The target was a VRR-NUC domain-containing protein from Bacillota.

Target sequence: MRESTLERRLEREVRRLGGKAPKWVSPGNRGVPDRLVILPGGRTVYVELKAPGKPLQPLQRKWAKTLQELGHEVYKIDSNDDIDRFIAEVSGKAGDAR

Starting nanobody (VHH), numbered sequentially along the chain: AVQLQASGGGFVQPGGSLRLSCAASGFTSGNYTMGWFRQAPGKEREFVSAISWRGGYTYYADSVKGRFTISRDNSKNTVYLQMNSLRAEDTATYYCAASPVYITRSPTDYYWGQGTQVTVSS

The two are predicted to dock like this:
């Protein structure tokens, strides 16, 4: 599964929730999460897309930690299962024993 | 800094049960993913289970589904791993870990605690 396939699916699923998933580009700030996921109700979360099995790069891990410490949510997505779980989490539906 | 202290390991016969716990300190918010990895001698660390801190979503490796249960107590910053129907192949050092991101199984995405030994043998 290629990252670009996951990107297109993420955009589609977020649109189905009434949101937008624009790419986040921040010149001078290497390692920011790949996407802002902007959802109805004033909720924005951060998403890092990776090819399957690939870990966060060091700068990406640093940014995820910084965002988390500031009270923001960062999701790492490297599979269709991850997309399913992400959508369940942000739409309020549990994907597992909840 | 985030500090993670795992405990509850021990020696158990096949078919037995153990409950691991991991107390966390140094969190600046309640937004970490917590999980368990394990490593047998001569093998790579493998993902066992994780729980998202806020939403409480659980994730399991296929090898432990139906036998292991992860849970949390947010008020005590503690995660638990209930291990039932233990087998010899579950013998490993079990590590508690935390990650600033949700939905990751990659070991390098986690901050690591000290390990606790689980030995399953007759």
């Amino acid at each position: 599964m290629r990252e670009s396939t996951l990107e297109r699916r993420l955009e589609r699923e977020v649109r189905r929730l009434g949101g937008k998933a624009p790419k986040w580009v921040s010149p001078g700030n290497r390692g920011v999460p790949d996407r802002l996921v902007i959802l109805p109700g004033g909720r924005t979360v951060y998403v890092e897309l990776k090819a399957p099995g690939k870990p966060l790069q060091p700068l990406q891990r640093k940014w995820a930690k910084t965002l988390q410490e500031l009270g923001h949510e960062v999701y790492k997505i490297d599979s269709n299962d991850d997309i399913d779980r992400f959508i369940a989490e942000v739409s309020g539906k549990a994907g597992d024993a909840r | 800094a985030v500090q993670l202290q795992a405990s509850g390991g021990g020696f158990v016969q096949p078919g037995g049960s153990l409950r691991l716990s991991c107390a966390a300190s140094g969190f600046t918010s309640g937004n970490y993913t917590m999980g368990w990895f394990r490593q047998a001698p001569g093998k790579e660390r493998e993902f066992v289970s994780a729980i998202s801190w806020r939403g409480g979503y659980t994730y399991y490796a296929d090898s432990v589904k139906g036998r292991f249960t992860i849970s949390r107590d947010n008020s005590k910053n503690t995660v638990y791993l209930q291990m039932n129907s233990l087998r010899a192949e579950d013998t490993a050092t079990y590590y508690c870990a935390a990650s600033p991101v949700y939905i990751t199984r990659s070991p390098t995405d986690y901050y690591w605690g000290q390990g606790t030994q689980v030995t399953v043998s007759s």

All structures and binding outcomes described here were computed predictions rather than measurements.

In the modelled complex, the Ser106Asp/Tyr110Asp/Tyr111Gln variant bound less favorably than the starting design. In the original CDR3, Ser106 hydrogen-bonded to target Lys76, Tyr110 grazed target Arg61, and Tyr111 lay against target Lys65. Although the acids were introduced near basic residues, the variant could not be placed reliably, leaving the cause unresolved.

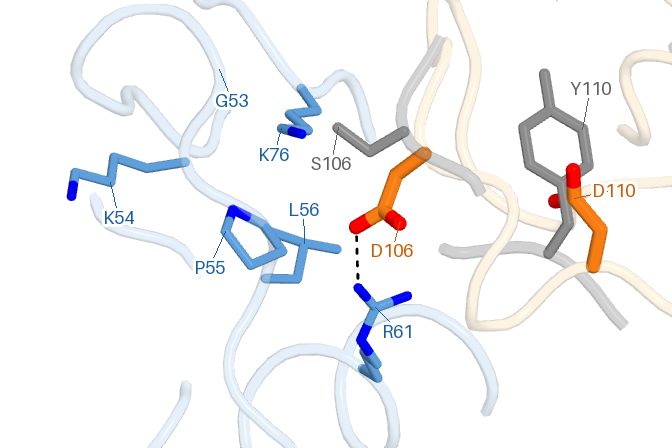
Ser106Asp and Tyr110Asp near target Pro55, Leu56, Arg61 and Lys76, with old side chains in gray, new ones in orange and target residues in blue. Only one of the repeated predictions is pictured each time, with dashes for its possible hydrogen bonds; the description keeps to bonds found in a majority of the models.

Relative to the starting design, Thr28Gln/Val101Ile/Asp109Trp weakened the predicted association. Thr28 in CDR1 had been peripheral, whereas Val101 in CDR3 sat against target Leu56, Val74 and Lys76. Asp109 had formed a salt bridge with target Lys76 and a hydrogen bond to the backbone of target Leu56. Tryptophan cannot supply that charge, but no dependable binding geometry emerged to separate the substitutions' effects.

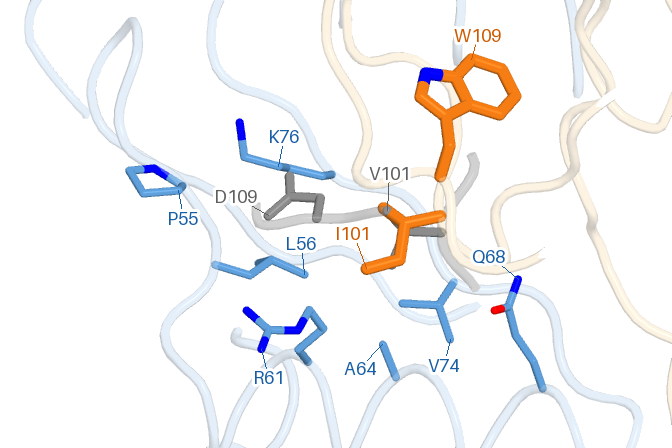
Val101Ile and Asp109Trp with target Leu56, Val74 and Lys76.

The computed binding of Arg54Ser/Pro100Tyr roughly paralleled that of the starting design, which was retained. Serine removed the CDR2 salt bridge from Arg54 to target Glu73. In CDR3, Tyr100 covered target Ala64, Lys65 and Gln68 as proline had, while binder Tyr111 lost contact with target Lys65.

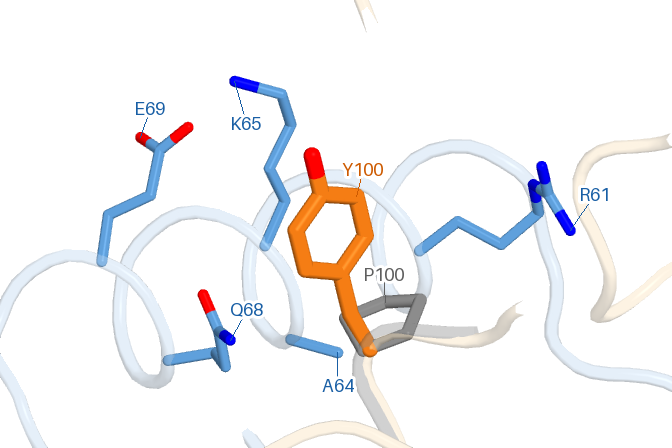
Pro100Tyr beside target Ala64, Lys65 and Gln68.

Pro100Tyr alone left predicted binding about unchanged and was not kept. Tyr100 rested on target Lys65 and Gln68, and the backbones of binder Tyr100 and Asn31 gained hydrogen bonds to that glutamine. Binder Ser29 lost a hydrogen bond to it, and Tyr111 again left target Lys65. The similar outcomes with and without Arg54 suggested that its salt bridge contributed little.

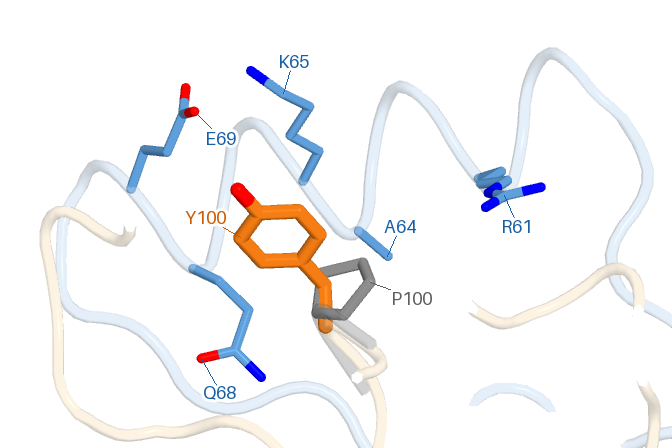
Pro100Tyr with target Lys65, Gln68 and Glu69.

For Thr108Glu, the predicted consequence was a gain in binding over the starting design. This CDR3 position kept its backbone hydrogen bond to target Arg61, and both Glu108 and binder Asp109 gained contact with target Pro55. The added packing, perhaps helped by an acid near basic residues, apparently outweighed the loss of binder Tyr102's backbone bond to target Lys76 and Ile103's contact with target Asp82. This variant became the best design so far.

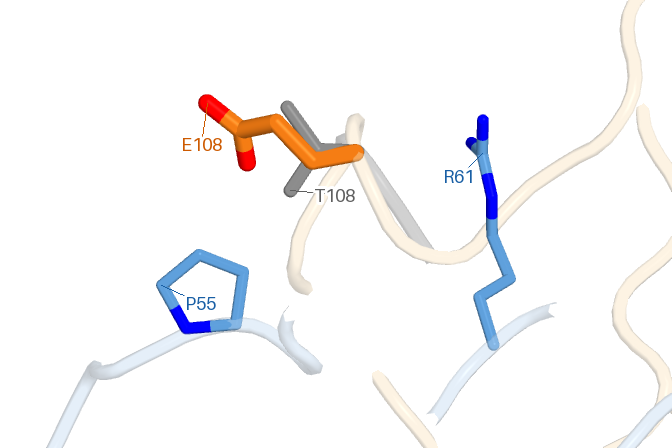
Thr108Glu beside target Pro55 and Arg61.

When modelled with the target, the Val101Pro variant bound far less favorably than the best design so far. Valine had nestled against target Leu56, Val74 and Lys76, and the variant had no reliable placement. Proline restricts the backbone and lacks an amide hydrogen, so it may have distorted the CDR3 segment that paired with the target strand.

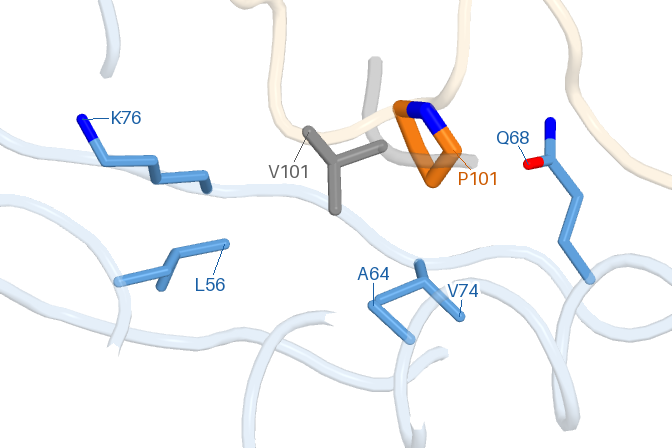
Val101Pro with target Leu56, Val74 and Lys76.

Relative to the best design so far, Tyr111Glu weakened the computed association. Tyrosine had lain against target Arg61 and Lys65, whereas glutamate formed a salt bridge with the lysine. Binder Ile103 also gained contacts with target Tyr75, Asp82 and Phe86. These gains did not explain the result, although an exposed ion pair may have been worth less than the aromatic packing it replaced.

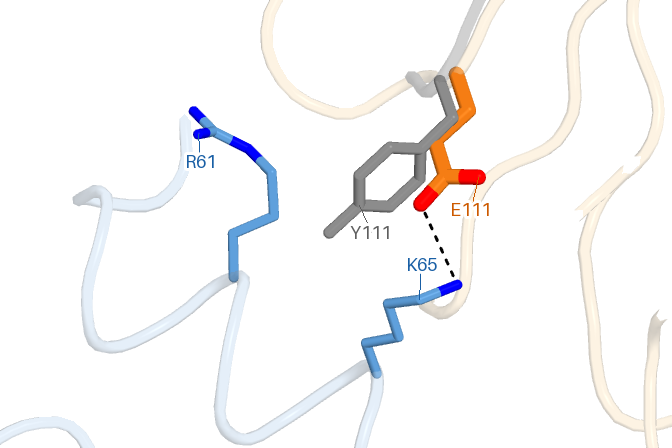
Tyr111Glu beside target Arg61 and Lys65.

In predicted binding, Pro100Tyr/Arg105Tyr greatly underperformed the best design so far. Pro100 had contacted target Ala64 and Lys65, while Arg105 in CDR3 had no persistent partner in that design. The variant's position on the target was uncertain, and the earlier contacts did not account for so large a loss.

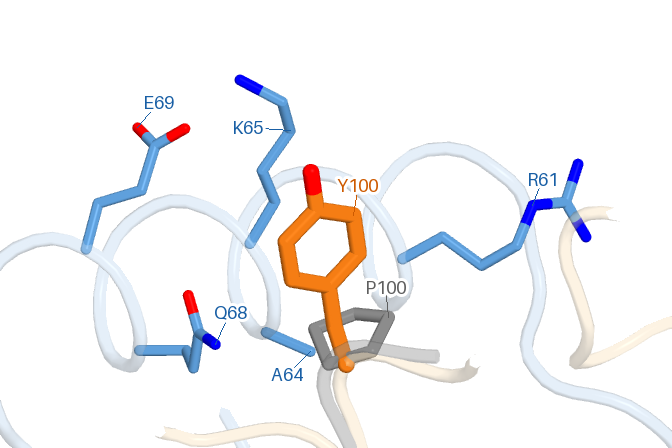
Pro100Tyr near target Arg61, Ala64, Lys65 and Gln68.

Thr28Ala/Tyr110Lys/Tyr111Arg sharply weakened predicted binding. Thr28 had hydrogen-bonded to the backbone of target Glu69, Tyr110 had brushed target Arg61, and Tyr111 had covered target Arg61 and Lys65. No trustworthy arrangement was obtained. Repulsion between the new positive charges and this basic helix was plausible, as was a cost from losing the threonine hydroxyl.

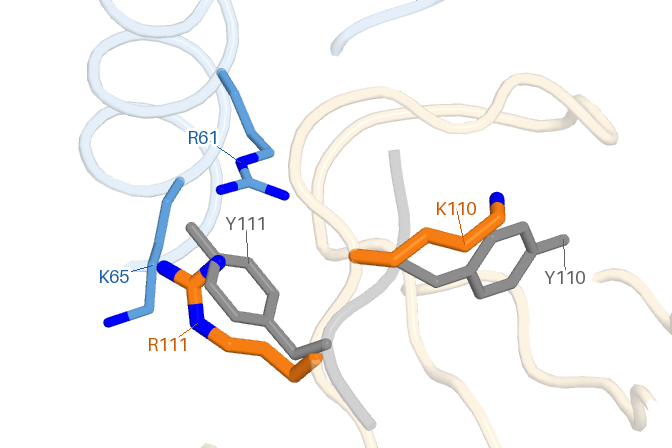
Tyr110Lys and Tyr111Arg near target Arg61 and Lys65, with the variant superimposed on the earlier design's pose.

The computed effect of Tyr57Glu/Tyr110Glu on complex formation was a large loss. Tyr57 in CDR2 had leaned on target Arg85 and Ala94, and Tyr110 had made only marginal contact with target Arg61. The variant lacked a well-defined binding mode. Lost aromatic surface or an acid near target Glu89 could have contributed.

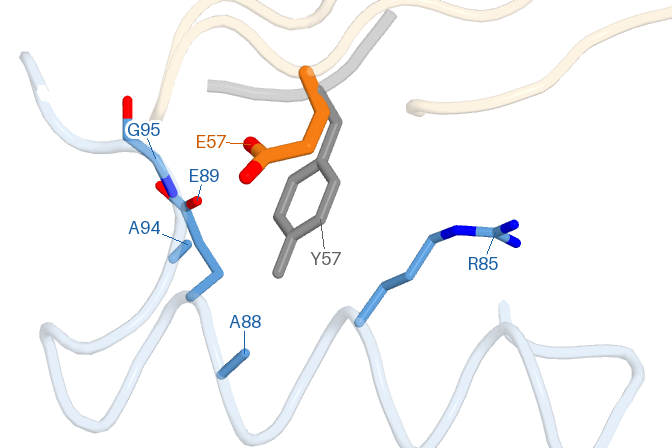
Tyr57Glu near target Arg85, Glu89 and Ala94, with the variant overlaid on the earlier design's pose.

In the modelled complex, Tyr57Ile/Pro100Phe/Glu108Ser bound less favorably than the best design so far. Ile57 kept contact with target Arg85 but exchanged target Ala94 for Glu89, and Phe100 added target Gln68 to proline's contacts. Ser108 retained the backbone bond to target Arg61 but lost the packing against target Pro55. Binder Arg105 gained salt bridges with target Asp78 and Asp82. These mixed changes singled out no substitution as the cause.

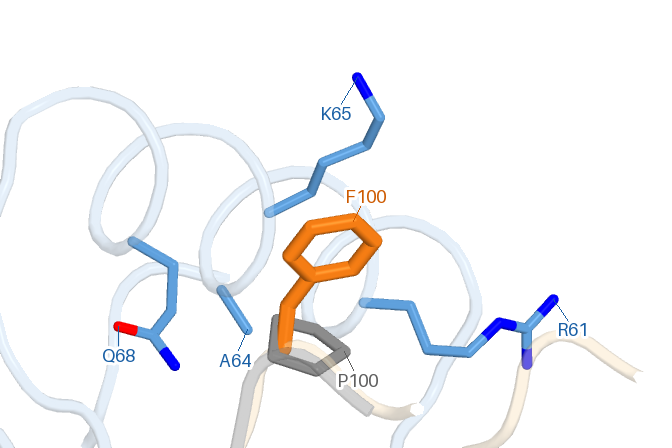
Pro100Phe beside target Ala64, Lys65 and Gln68.

Relative to the best design so far, which carried Glu108, Pro100Tyr weakened the predicted association. Tyr100 added packing and a backbone hydrogen bond to target Gln68, and binder Arg105 paired with target Asp82. However, binder Ser29 and Tyr102 lost hydrogen bonds to target Gln68 and Glu89, respectively, and binder Tyr57 left target Ala94. The same substitution had been neutral in the starting design, so its effect appeared to depend on the surrounding sequence.

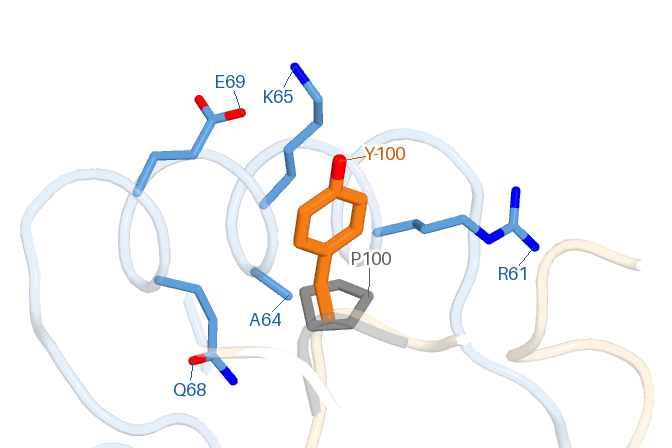
Pro100Tyr with target Ala64, Lys65, Gln68 and Glu69.

The Ser52Arg/Arg54Ser/Pro100Tyr variant outperformed the best design so far in computed binding. Ser52 in CDR2 had lacked a stable partner, whereas Arg52 formed salt bridges with target Glu73 and Glu89 and hydrogen-bonded to target Tyr75, despite lying near target Arg43. Ser54 gave up only glancing contacts, and Tyr100 again engaged target Gln68. Binder Tyr57 and Tyr59 gained hydrogen bonds to target Glu89 as binder Tyr102 released it.

Because Pro100Tyr alone had been unfavorable on this background, the benefit lay with adding the CDR2 pair, most plausibly because arginine reached the target's acids better from position 52. All three substitutions were carried forward.

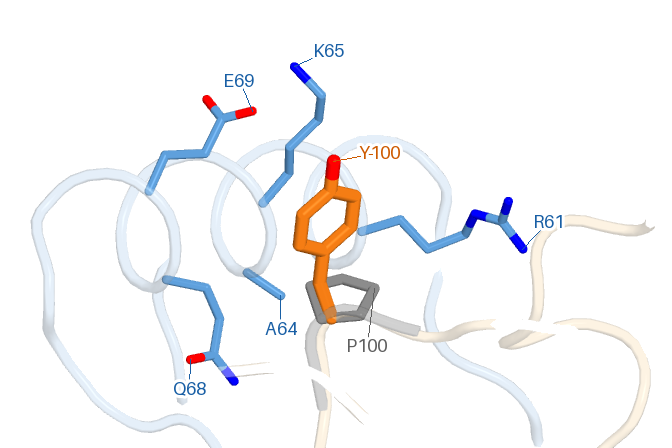
Pro100Tyr alongside target Arg61, Ala64, Lys65 and Gln68.

Ile103Asp/Asp109Leu greatly weakened predicted binding. Ile103 in CDR3 had sat among target Tyr75, Asp82, Arg85, Phe86 and Glu89, while Asp109 had bonded to target Lys76 and the Leu56 backbone. The variant could not be positioned with confidence. Either placing an acid in a partly hydrophobic, acid-lined site or removing the lysine's partner could have been responsible.

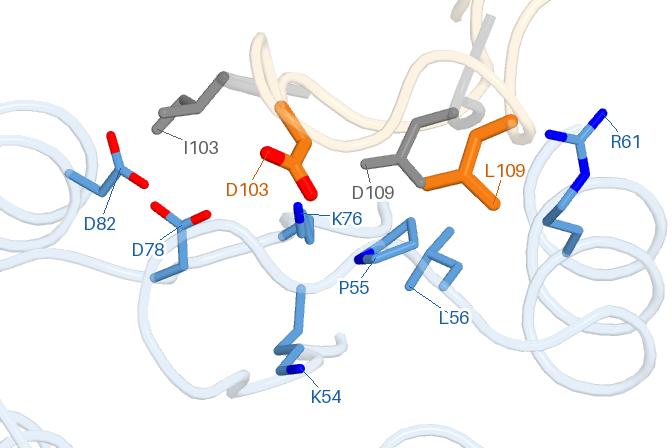
Ile103Asp and Asp109Leu near target Leu56, Lys76 and Asp82, with the variant superimposed on the earlier design's pose.

For Tyr57Ile, the prediction showed essentially no difference in complex formation. Tyrosine had contacted target Glu89, Lys93 and Gly95 and hydrogen-bonded to the backbone there, whereas isoleucine touched only target Glu89. Binder Asp109 lost contact with target Pro55, but Arg52 was no longer close to target Arg43, a possible compensation. Tyr57 was retained.

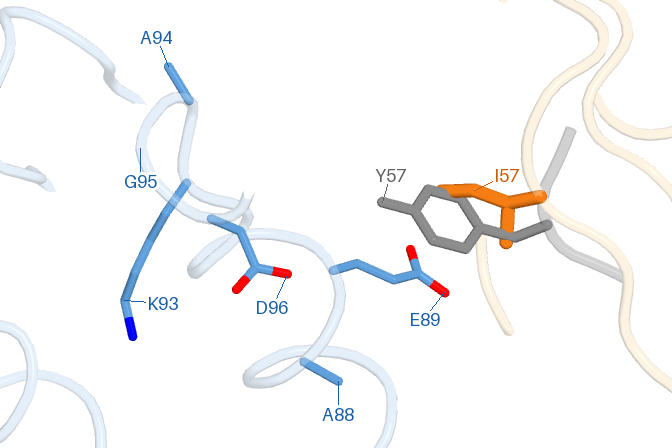
Tyr57Ile beside target Glu89, Lys93 and Gly95.

When modelled with the target, Ile103Leu/Glu108Ser bound more favorably than the best design so far. Leu103 kept the contacts with target Tyr75, Asp82, Arg85 and Phe86 but not Glu89, and Ser108 only skimmed target Pro55 and Arg61. Binder Val101 gained contact with target Tyr75, and Arg105 formed salt bridges with target Asp78 and Asp82, while Tyr57 lost its bond to the target Glu89 backbone. The differently branched leucine may have let CDR3 settle better, but neither substitution was tested alone. Both were carried forward.

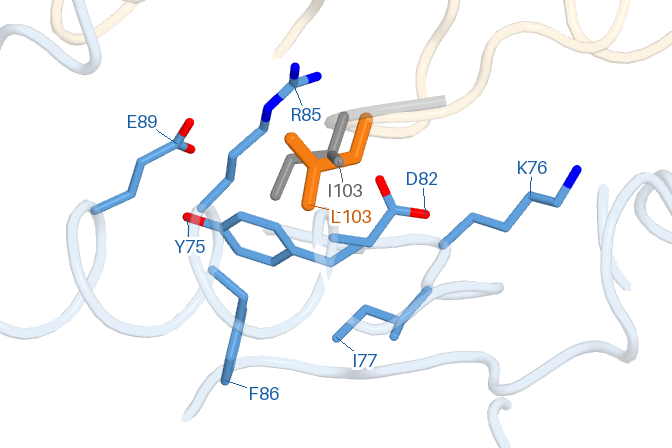
Ile103Leu among target Tyr75, Asp82, Arg85 and Phe86.

Relative to the best design so far, Asn31Tyr/Tyr100Gln/Tyr102His weakened the computed association. Asn31 in CDR1 had hydrogen-bonded to target Gln68 and the backbone of target Gly71 and His72, whereas Tyr31 merely rested against target Gly71 and Glu73. Gln100 and His102 preserved the earlier contacts and added hydrogen bonds to target Gln68 and Glu73, respectively. Loss of the asparagine's bonds was therefore a likely cause, though not an isolated one.

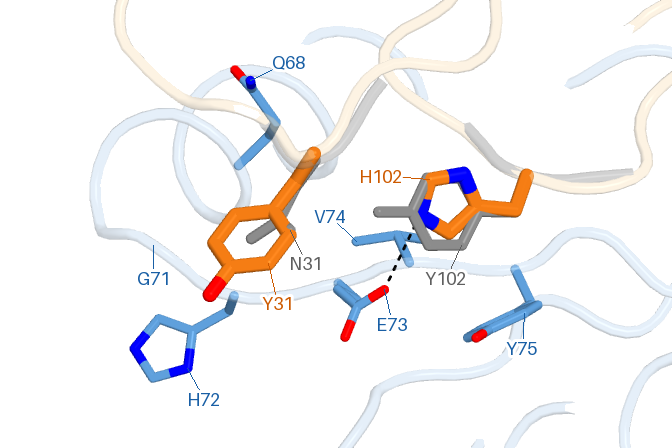
Asn31Tyr and Tyr102His with target Gln68, Gly71, His72, Glu73 and Tyr75.

The predicted binding of Tyr102Asp/Tyr111Phe fell far short of the best design so far. Asp102 kept the backbone pairing with target Val74 and Lys76 and the contact with target Tyr75, but put a negative charge beside target Glu73, where the ring had rested. Phe111 lost an already faint contact with target Lys65, and binder Ser29 and Asn31 lost hydrogen bonds to target Gln68. Charge repulsion and a loosened CDR1 offered a reasonable explanation, although the substitutions were not separated.

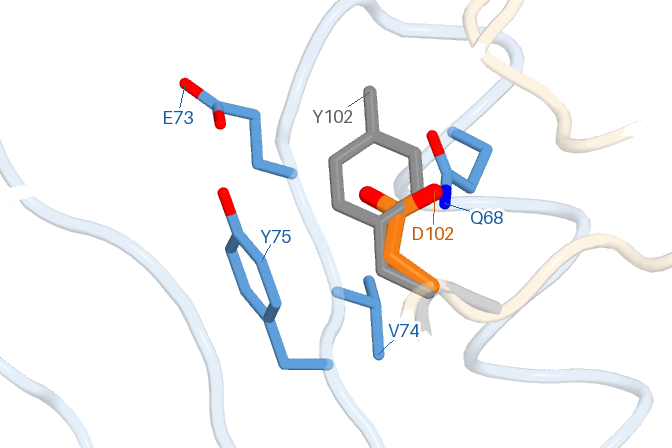
Tyr102Asp near target Glu73, Val74 and Tyr75.

The best design overall carried Ser52Arg/Arg54Ser/Pro100Tyr/Ile103Leu/Thr108Ser. It was predicted to bind far better than the starting design, with moderate confidence in the modelled interface.

Final sequence: AVQLQASGGGFVQPGGSLRLSCAASGFTSGNYTMGWFRQAPGKEREFVSAIRWSGGYTYYADSVKGRFTISRDNSKNTVYLQMNSLRAEDTATYYCAASYVYLTRSPSDYYWGQGTQVTVSS

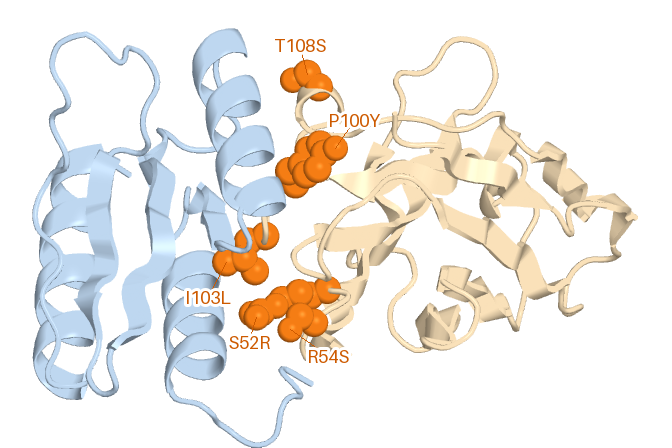
The whole final complex, with the target in pale blue, the binder in pale orange and side chains that differ from the start as orange spheres.

Overall, the predictions favored a CDR3 that paired its backbone with target Val74 and Lys76. It was supported by valine at binder position 101, tyrosine at 102, and an aliphatic residue at 103 (leucine in the best design) against target Tyr75 and Phe86. Complementary charges surrounded this core: binder Arg52 met target Glu73 and Glu89, Arg105 met target Asp78 and Asp82, and Asp109 met target Lys76. Small polar residues at binder positions 29 and 31 bonded to target Gln68 and the adjoining loop. Binder position 54 tolerated serine and position 57 isoleucine, while the residues at 100 and 108 were best judged together with the rest of the sequence.

The predictions disfavored proline at binder position 101 and glutamate at 111. On the less direct evidence of combined substitutions, they also disfavored acids at 57, 102, 103 and 110, bulky replacements for Asn31, hydrophobic replacements for Asp109, tyrosine at 105, and positive charges facing target Arg61 and Lys65.